The starting design was a nanobody (VHH) of 116 residues, directed against small ribosomal subunit protein eS24 from Caldisphaera. Every structure and effect described here was computed, not measured.

Target: MSKKINIDNDVYLEVLDEKENKLLERLEVYGIVHHELKSTPSRITLRKILSQAYSKDISQIFVKSIKTSYGQGISNVHIHIYNTPEFAKKYELKYIVDRNGGYTLEG

Starting nanobody: EVQLVESGGGQVETGGSLRLSCQASGSTSDIRFIAWFRQRPGKEREFVATIRWNGDSTTYGSSVKGRFTISRDNAKSTVYLQMNSLKPEDTAVYYCYAAIDDDFSWGQGTQVTVSS

The two are predicted to dock like this:
Amino acid sequence: MSKKINIDNDVYLEVLDEKENKLLERLEVYGIVHHELKSTPSRITLRKILSQAYSKDISQIFVKSIKTSYGQGISNVHIHIYNTPEFAKKYELKYIVDRNGGYTLEG
Amino acid sequence: EVQLVESGGGQVETGGSLRLSCQASGSTSDIRFIAWFRQRPGKEREFVATIRWNGDSTTYGSSVKGRFTISRDNAKSTVYLQMNSLKPEDTAVYYCYAAIDDDFSWGQGTQVTVSS
Repeated sequence: MSKKINIDNDVYLEVLDEKENKLLERLEVYGIVHHELKSTPSRITLRKILSQAYSKDISQIFVKSIKTSYGQGISNVHIHIYNTPEFAKKYELKYIVDRNGGYTLEG
Repeated sequence: EVQLVESGGGQVETGGSLRLSCQASGSTSDIRFIAWFRQRPGKEREFVATIRWNGDSTTYGSSVKGRFTISRDNAKSTVYLQMNSLKPEDTAVYYCYAAIDDDFSWGQGTQVTVSS
């Protein structure tokens, strides 16, 4: 049974696959965001929601890609969830960290 | 790049069976998993089933579990959806979907109509 993670009213992430990447000490999460008639959720929004859903610190979670199917109200996502914040700092690529607004979100 | 071609759709009576096929071509070694989605009239696309391209892991949507079976033939680069005990509620356009590293591909869909 697929895992559904609510983002907002009528906006949710459907997790289609999770695969452990032992070489990079992270979980590879693949899924689809359903957002009919709404804008694509930001990487930051996804990281916050996933932090709660996977019980991981936001510094361990990065959206590698999010690509919207125009006219379909759906977006494909590929997410990295590291086993620890230290592994994220060791292995995550700088351009991905930058696209995601840094390791942490200053509040 | 990966192209997906669905086939096997058609009209069938309630209680009947159909087998859908999704043939992948192009850079198929990059595929992580293949999934089936469907779009019922007036509804958004919904998940039906998925199978890893290199492995045995399968997952099903709750509305089809126990009735539908997803399988793969590696030699033919083809994924199948065996649909048994079909109901009028299964009437939809069925779409094949491939996850490819940081990208994706959708087929054009095949219509399945289940009559009373």

Numbering is sequential along each chain, with no antibody scheme. The nanobody lay across the target's β-strands. Its Phe33, Phe37, Phe47, Tyr97 and Trp106 covered a hydrophobic patch around target Leu16 and Ile32. On one side, Arg52 in CDR2 formed a salt bridge with target Asp17. On the other, Asp102 and Asp103 in CDR3 paired with target Lys64 and Lys67.

## Arg32Met/Arg52Tyr

Arg32 in CDR1 packed against and hydrogen-bonded to target Tyr30, close to the like-charged Lys19. Arg52 bonded to target Asp17 and the Glu18 backbone. The mutant was predicted to bind far more weakly, and no reliable pose emerged. Losing the salt bridge may have contributed, but the two substitutions could not be separated.

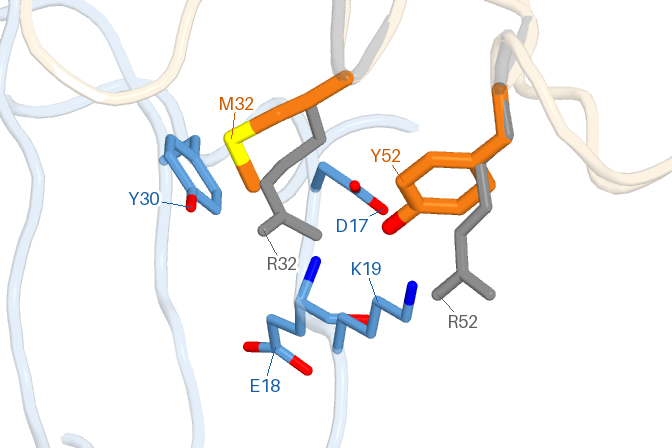
Arg32Met/Arg52Tyr laid onto the earlier pose near target Asp17, Lys19 and Tyr30, with old side chains gray, new ones orange and target residues blue. Here and below, any dashes link polar atoms that lie close in one sampled model; the text follows the consensus of the predictions, so the two can differ.

## Ala99Gly/Phe104Tyr

In CDR3, Ala99 had no steady contact, while Phe104 rested on target Lys67 and Asn76. The modelled interaction got stronger, making this the running best. Tyr104 also reached target Thr68 and Ser69, and Gly99 grazed Asn76. The pose shifted, moving Phe33 from target Asp17 and Tyr30 onto Ile32. A hydroxyl plausibly suited this polar stretch, and glycine may have let the loop settle, though neither was tested alone.

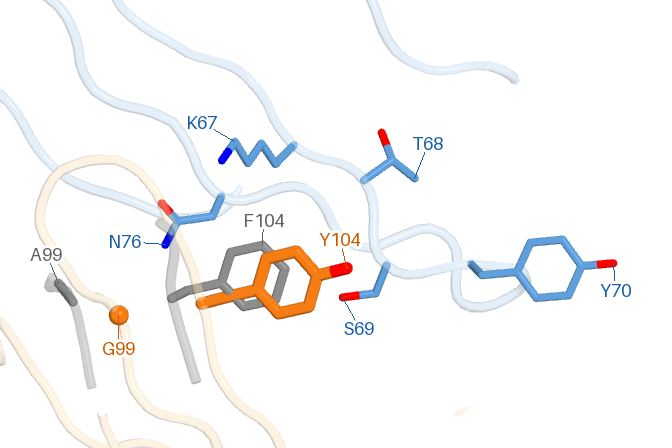
Ala99Gly/Phe104Tyr with target Lys67, Thr68, Ser69 and Asn76.

## Arg32Tyr/Ile100Trp

Arg32 lay on target Tyr30, and Ile100 only brushed target Asn76. Predicted binding fell sharply. Tyr32 kept the Tyr30 contact, but Trp100 found no steady partner, and Phe33 and Phe37 lost target Ile32 and Ile74, respectively. The added bulk may have disturbed the neighboring packing.

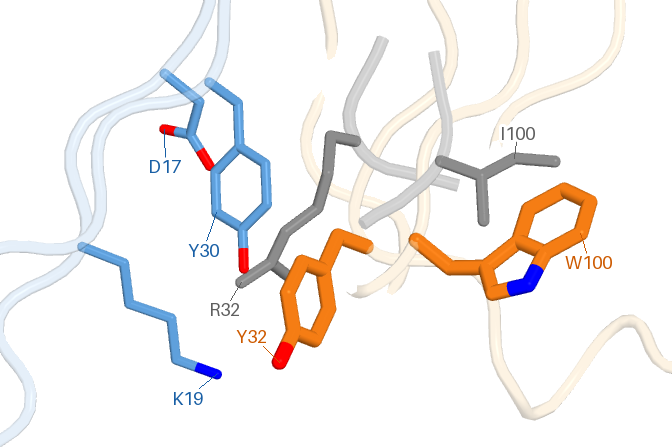
Arg32Tyr/Ile100Trp with target Asp17, Lys19 and Tyr30.

## Arg32Lys/Arg52Lys/Thr59Tyr

Arg32 touched target Tyr30, Arg52 held target Asp17 and the Leu16 backbone, and Thr59 in CDR2 sat against target Ser2. This mutant was predicted to bind more weakly than the running best. The new residues kept the packing and the salt bridge, but Lys52 lacked the backbone hydrogen bond. So small a difference did not clearly explain the result.

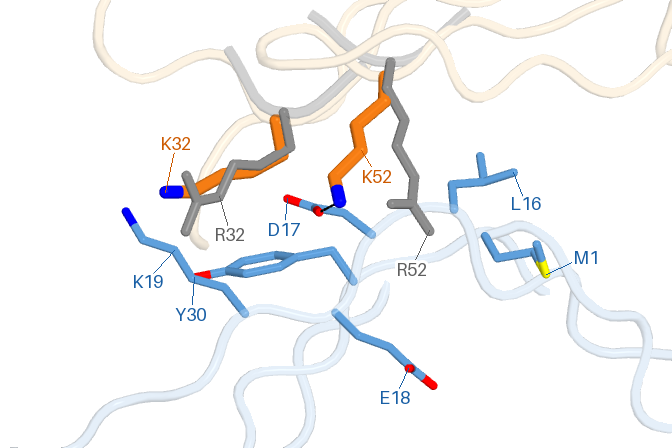
Arg32Lys and Arg52Lys with target Leu16, Asp17, Lys19 and Tyr30.

## Ile34Val/Ile100Leu/Asp101Glu

Ile34 in CDR1 had no steady contact, and Ile100 grazed target Asn76. Asp101 packed on target Tyr30 and bonded to His78 through its own backbone. Tighter binding was predicted, and all three substitutions were carried forward as the running best. Glu101 added a hydrogen bond to target Tyr30 and packing on His78, despite approaching the like-charged Glu28. Its extra reach was a plausible cause, since Val34 and Leu100 touched little or nothing, but no mutant isolated it.

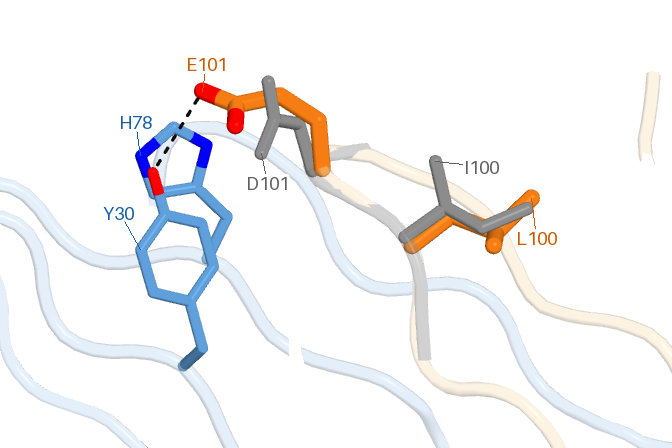
Asp101Glu and Ile100Leu with target Tyr30 and His78.

## Thr50Ser/Arg52Ile/Leu100Asn

Thr50 lightly touched target Leu16, Arg52 paired with target Asp17, and Leu100 brushed target Tyr30 and Asn76. The modelled interaction became much weaker, without a dependable pose. Isoleucine cannot form a salt bridge, so the result fitted a need for positive charge at 52, although the other substitutions may have mattered too.

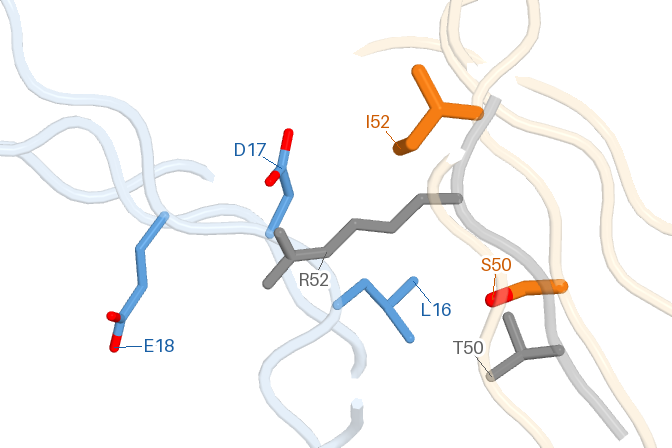
Arg52Ile and Thr50Ser with target Leu16, Asp17 and Glu18.

## Leu100Asp/Glu101Asp/Asp102Gln

Leu100 was a marginal contact, and Glu101 engaged target Tyr30 and His78. Asp102 formed a salt bridge with target Lys64 and hydrogen bonds to Ser65 and His78. Predicted affinity dropped steeply, and the complex could not be placed with confidence. Shortening 101 while neutralizing 102 probably undermined the loop's polar network.

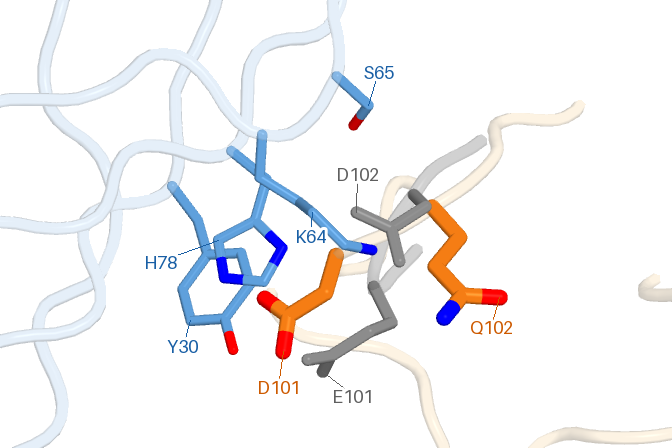
Glu101Asp and Asp102Gln laid onto the earlier pose, with target Tyr30, Lys64, Ser65 and His78.

## Thr28Ile/Ser29Asp

Neither Thr28 nor Ser29, both in CDR1, had a steady target contact. Predicted binding was essentially unchanged, so the running best stood. The new side chains also stayed clear of the target, which likely explained the tolerance.

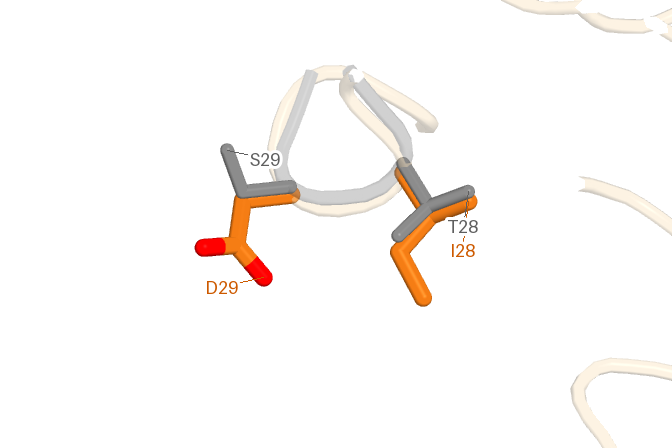
Thr28Ile/Ser29Asp, with no target residue close enough to draw.

## Arg52Lys/Asn54Arg

Arg52 bonded to target Asp17 and the Leu16 backbone, while Asn54 had no regular partner. The modelled interaction stayed about the same, and the mutant was not kept. Lys52 preserved the salt bridge without the backbone bond, and Arg54 made no steady contact. Charge thus seemed to matter most at 52, and the earlier loss with Lys52 more likely involved Arg32Lys or Thr59Tyr.

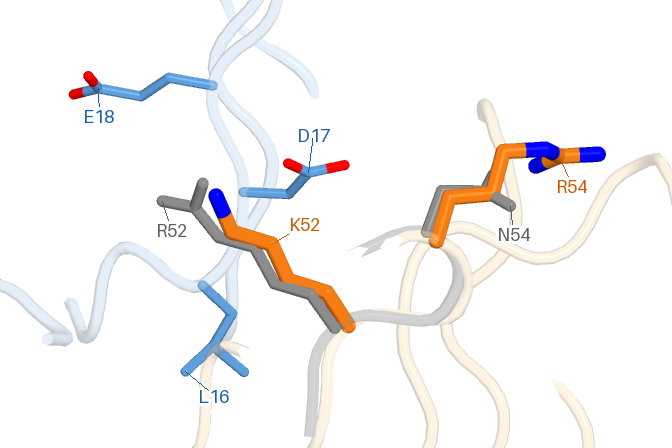
Arg52Lys/Asn54Arg with target Leu16, Asp17 and Glu18.

## Arg32Pro/Gly99Asp

Arg32 rested on target Tyr30, and Gly99 just reached target Asn76. The prediction was for far weaker binding, with no trustworthy pose. Proline could have distorted CDR1, or aspartate could have crowded a spot that had held only alanine and glycine.

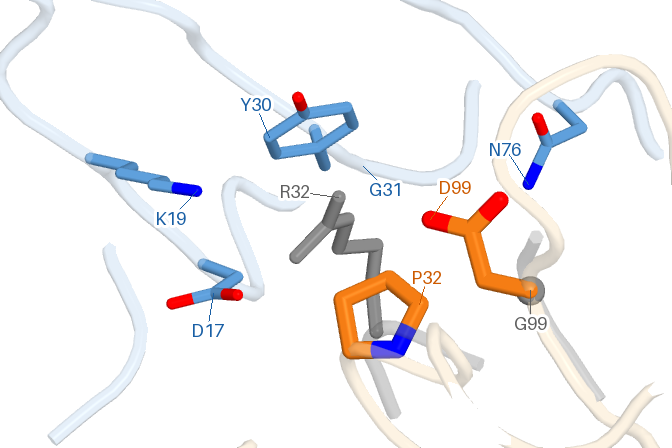
Arg32Pro/Gly99Asp laid onto the earlier pose, with target Lys19, Tyr30 and Asn76.

## Arg32Val/Thr59Gln/Leu100Thr

Arg32 packed on target Tyr30, Thr59 hydrogen-bonded to target Ser2, and Leu100 skimmed target Tyr30 and Asn76. The modelled interaction weakened. Val32 touched target Asp17 and Tyr30, and the Thr100 backbone bonded to Asn76. However, Gln59 lost the hydrogen bond to target Ser2 and Tyr97 lost its own to Asn76, which may have outweighed those gains.

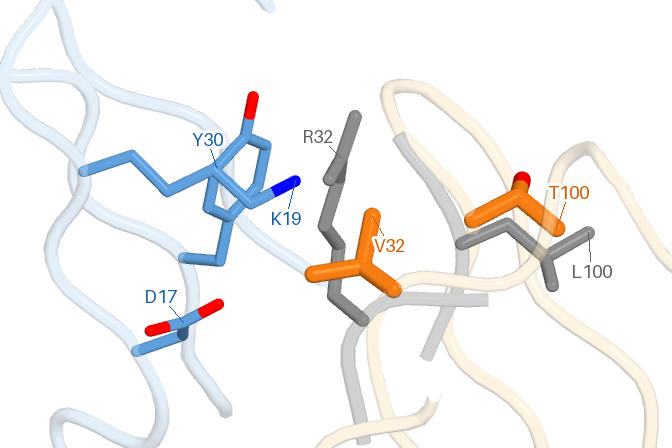
Arg32Val and Leu100Thr with target Asp17, Lys19 and Tyr30.

## Phe33Leu/Ser57Thr/Thr59Arg

Phe33 covered target Leu16, Gly31 and Ile32. Ser57 bonded to the backbone of target Met1, and Thr59 to target Ser2. Weaker binding was predicted. Leu33 reached only Leu16, Thr57 lost steady contact, and Arg59 took over the bond to Met1. Leucine probably covered the hydrophobic patch less well than a flat ring, though the CDR2 changes could share the blame.

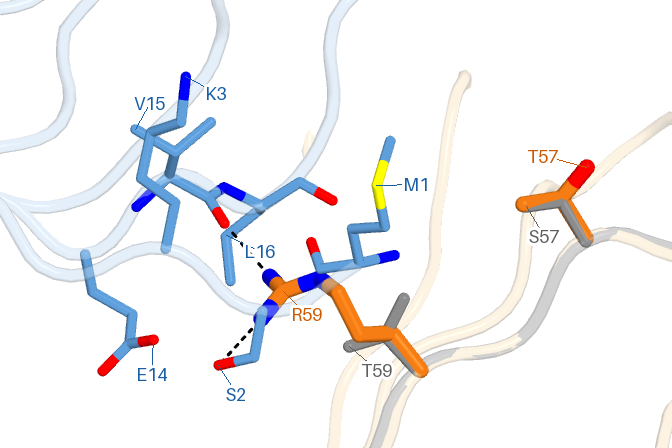
Thr59Arg and Ser57Thr with target Met1, Ser2 and Lys3, the old binder laid onto the new pose.

## Arg32Met/Asp102Asn

Arg32 lay against target Tyr30, and Asp102 linked target Lys64, Ser65 and His78. This pair was predicted to bind much more weakly. Met32 kept its packing, but Asn102 made only a hydrogen bond to target Lys64. The pose shifted, and Phe33 came off target Gly31 and Ile32. Since asparagine nearly matches aspartate in shape, the missing charge was a likely contributor.

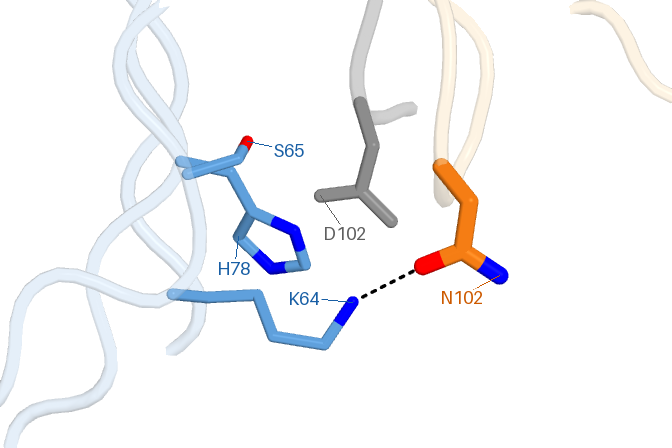
Asp102Asn with target Lys64, Ser65 and His78.

## Tyr97Trp/Asp102Tyr

Tyr97 packed on target Ile32 and hydrogen-bonded to Asn76, while Asp102 paired with target Lys64. The modelled interaction got far weaker, leaving no credible pose. Both replacements were bulkier and removed a well-placed polar group, so either could have been responsible.

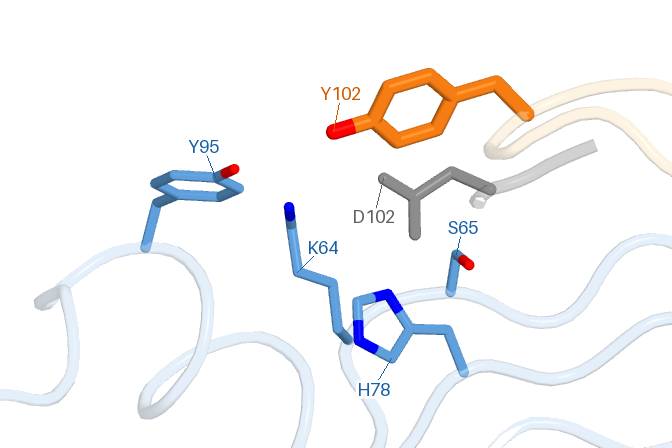
Asp102Tyr with target Lys64, Ser65, His78 and Tyr95.

## Leu100Asp/Tyr104Val

Leu100 made only glancing contacts. Tyr104 lay along target Lys67, Thr68, Ser69 and Asn76, hydrogen-bonding to the Thr68 backbone. A large loss of affinity was predicted, and the pose was uncertain. Valine could hardly span that surface, but Asp100 had also appeared in an earlier much weaker prediction and remained a suspect.

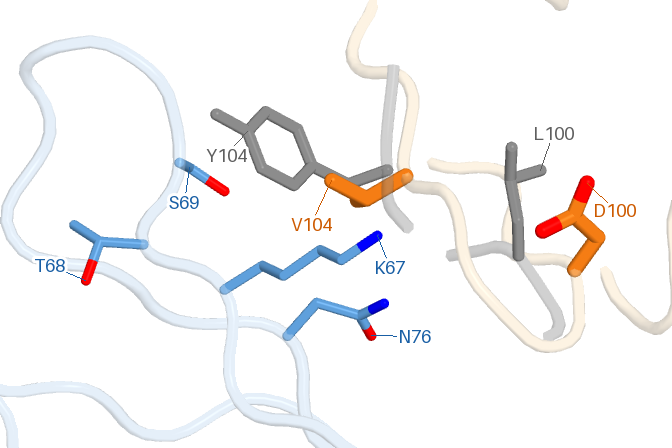
Leu100Asp/Tyr104Val with target Lys67, Thr68, Ser69 and Asn76.

## Phe33Leu/Asp102Thr

Phe33 sat on target Leu16, Gly31 and Ile32, and Asp102 bonded to target Lys64, Ser65 and His78. Binding was predicted to be much weaker. In a shifted pose, Leu33 again touched only Leu16, and Thr102 made just a backbone bond to target Lys67. Giving up hydrophobic coverage and a salt bridge together probably accounted for the drop.

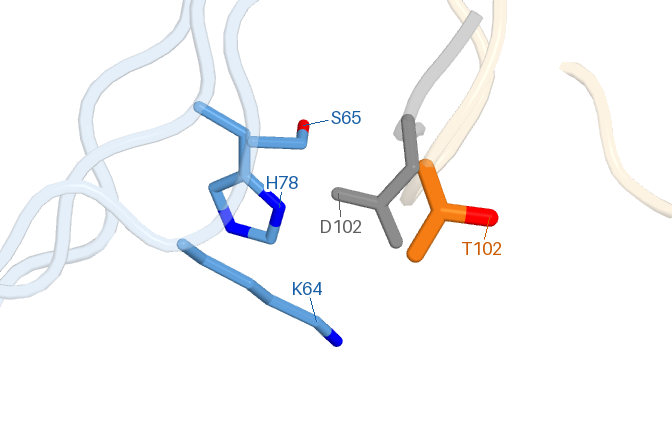
Asp102Thr with target Lys64, Ser65 and His78.

## Arg32Ser/Ser57Arg/Asp103Ala

Arg32 packed on target Tyr30 near Lys19, Ser57 bonded to the target Met1 backbone, and Asp103 by now only grazed target Lys67 and Asn76. The modelled interaction weakened greatly. Ser32 hydrogen-bonded to target Lys19 but left Tyr30, Arg57 brushed target Asp17 and Glu18, and Ala103 had no steady contact. The pose moved, taking Phe33 off target Ile32. Relieving the like-charge pairing apparently did not make up for these losses.

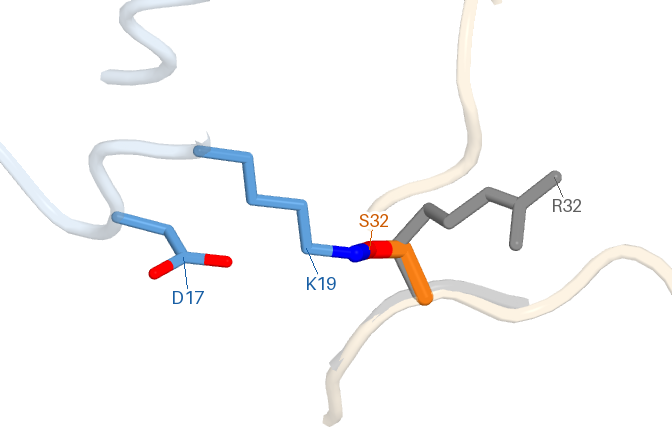
Arg32Ser with target Asp17 and Lys19, the old binder laid onto the new pose.

## Thr59Pro/Leu100Ile/Asp102Ser

Thr59 bonded to target Ser2, Leu100 lightly touched target Tyr30 and Asn76, and Asp102 held target Lys64, Ser65 and His78. The mutant was predicted to bind more weakly. Pro59 lost contact and Ile100 grazed only Asn76. Ser102 kept the hydrogen bond to target His78 and bonded to Lys67 through its backbone, while Asp103 regained a salt bridge to Lys67. These may have partly offset losing Lys64.

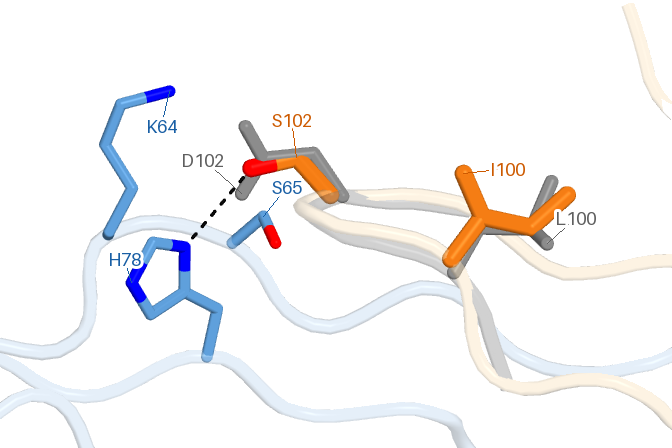
Asp102Ser and Leu100Ile with target Lys64, Ser65 and His78.

## The final design and what the target favors

The overall best carried Ile34Val/Ala99Gly/Ile100Leu/Asp101Glu/Phe104Tyr. It was predicted to bind far more tightly than the start, with moderate confidence in the modelled interface.

Final nanobody: EVQLVESGGGQVETGGSLRLSCQASGSTSDIRFVAWFRQRPGKEREFVATIRWNGDSTTYGSSVKGRFTISRDNAKSTVYLQMNSLKPEDTAVYYCYAGLEDDYSWGQGTQVTVSS

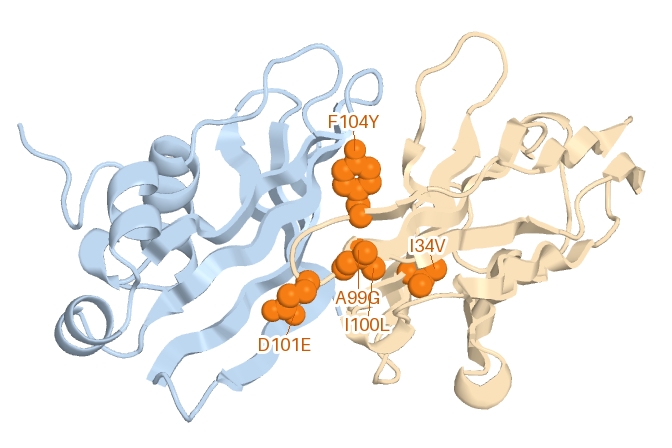
The final complex, with the target pale blue, the binder pale orange and side chains that differ from the start as orange spheres.

Substitutions always came in groups, so preferences at single positions are inferences. The predictions favored an aromatic center, with Phe33, Phe37, Tyr97 and Trp106 covering target Leu16, Ile32 and Ile74. Complementary charges flanked it: arginine or lysine at 52 for target Asp17, and aspartate at 102 for target Lys64, Ser65 and His78. In CDR3, they also favored glycine at 99, the longer glutamate at 101 for target Tyr30 and His78, and tyrosine at 104 along target Lys67 to Ser69.

The predictions argued against removing the charge at 52 or 102, shrinking Phe33 or Tyr104, and putting polar or very bulky residues at 100. They also favored keeping Ser57 and Thr59 against the target's N-terminus, and Arg32 on target Tyr30. Despite the nearby target Lys19, every mutant that replaced Arg32 was predicted to bind more weakly. Positions 28, 29 and 54 tolerated the changes tried but offered no predicted gain.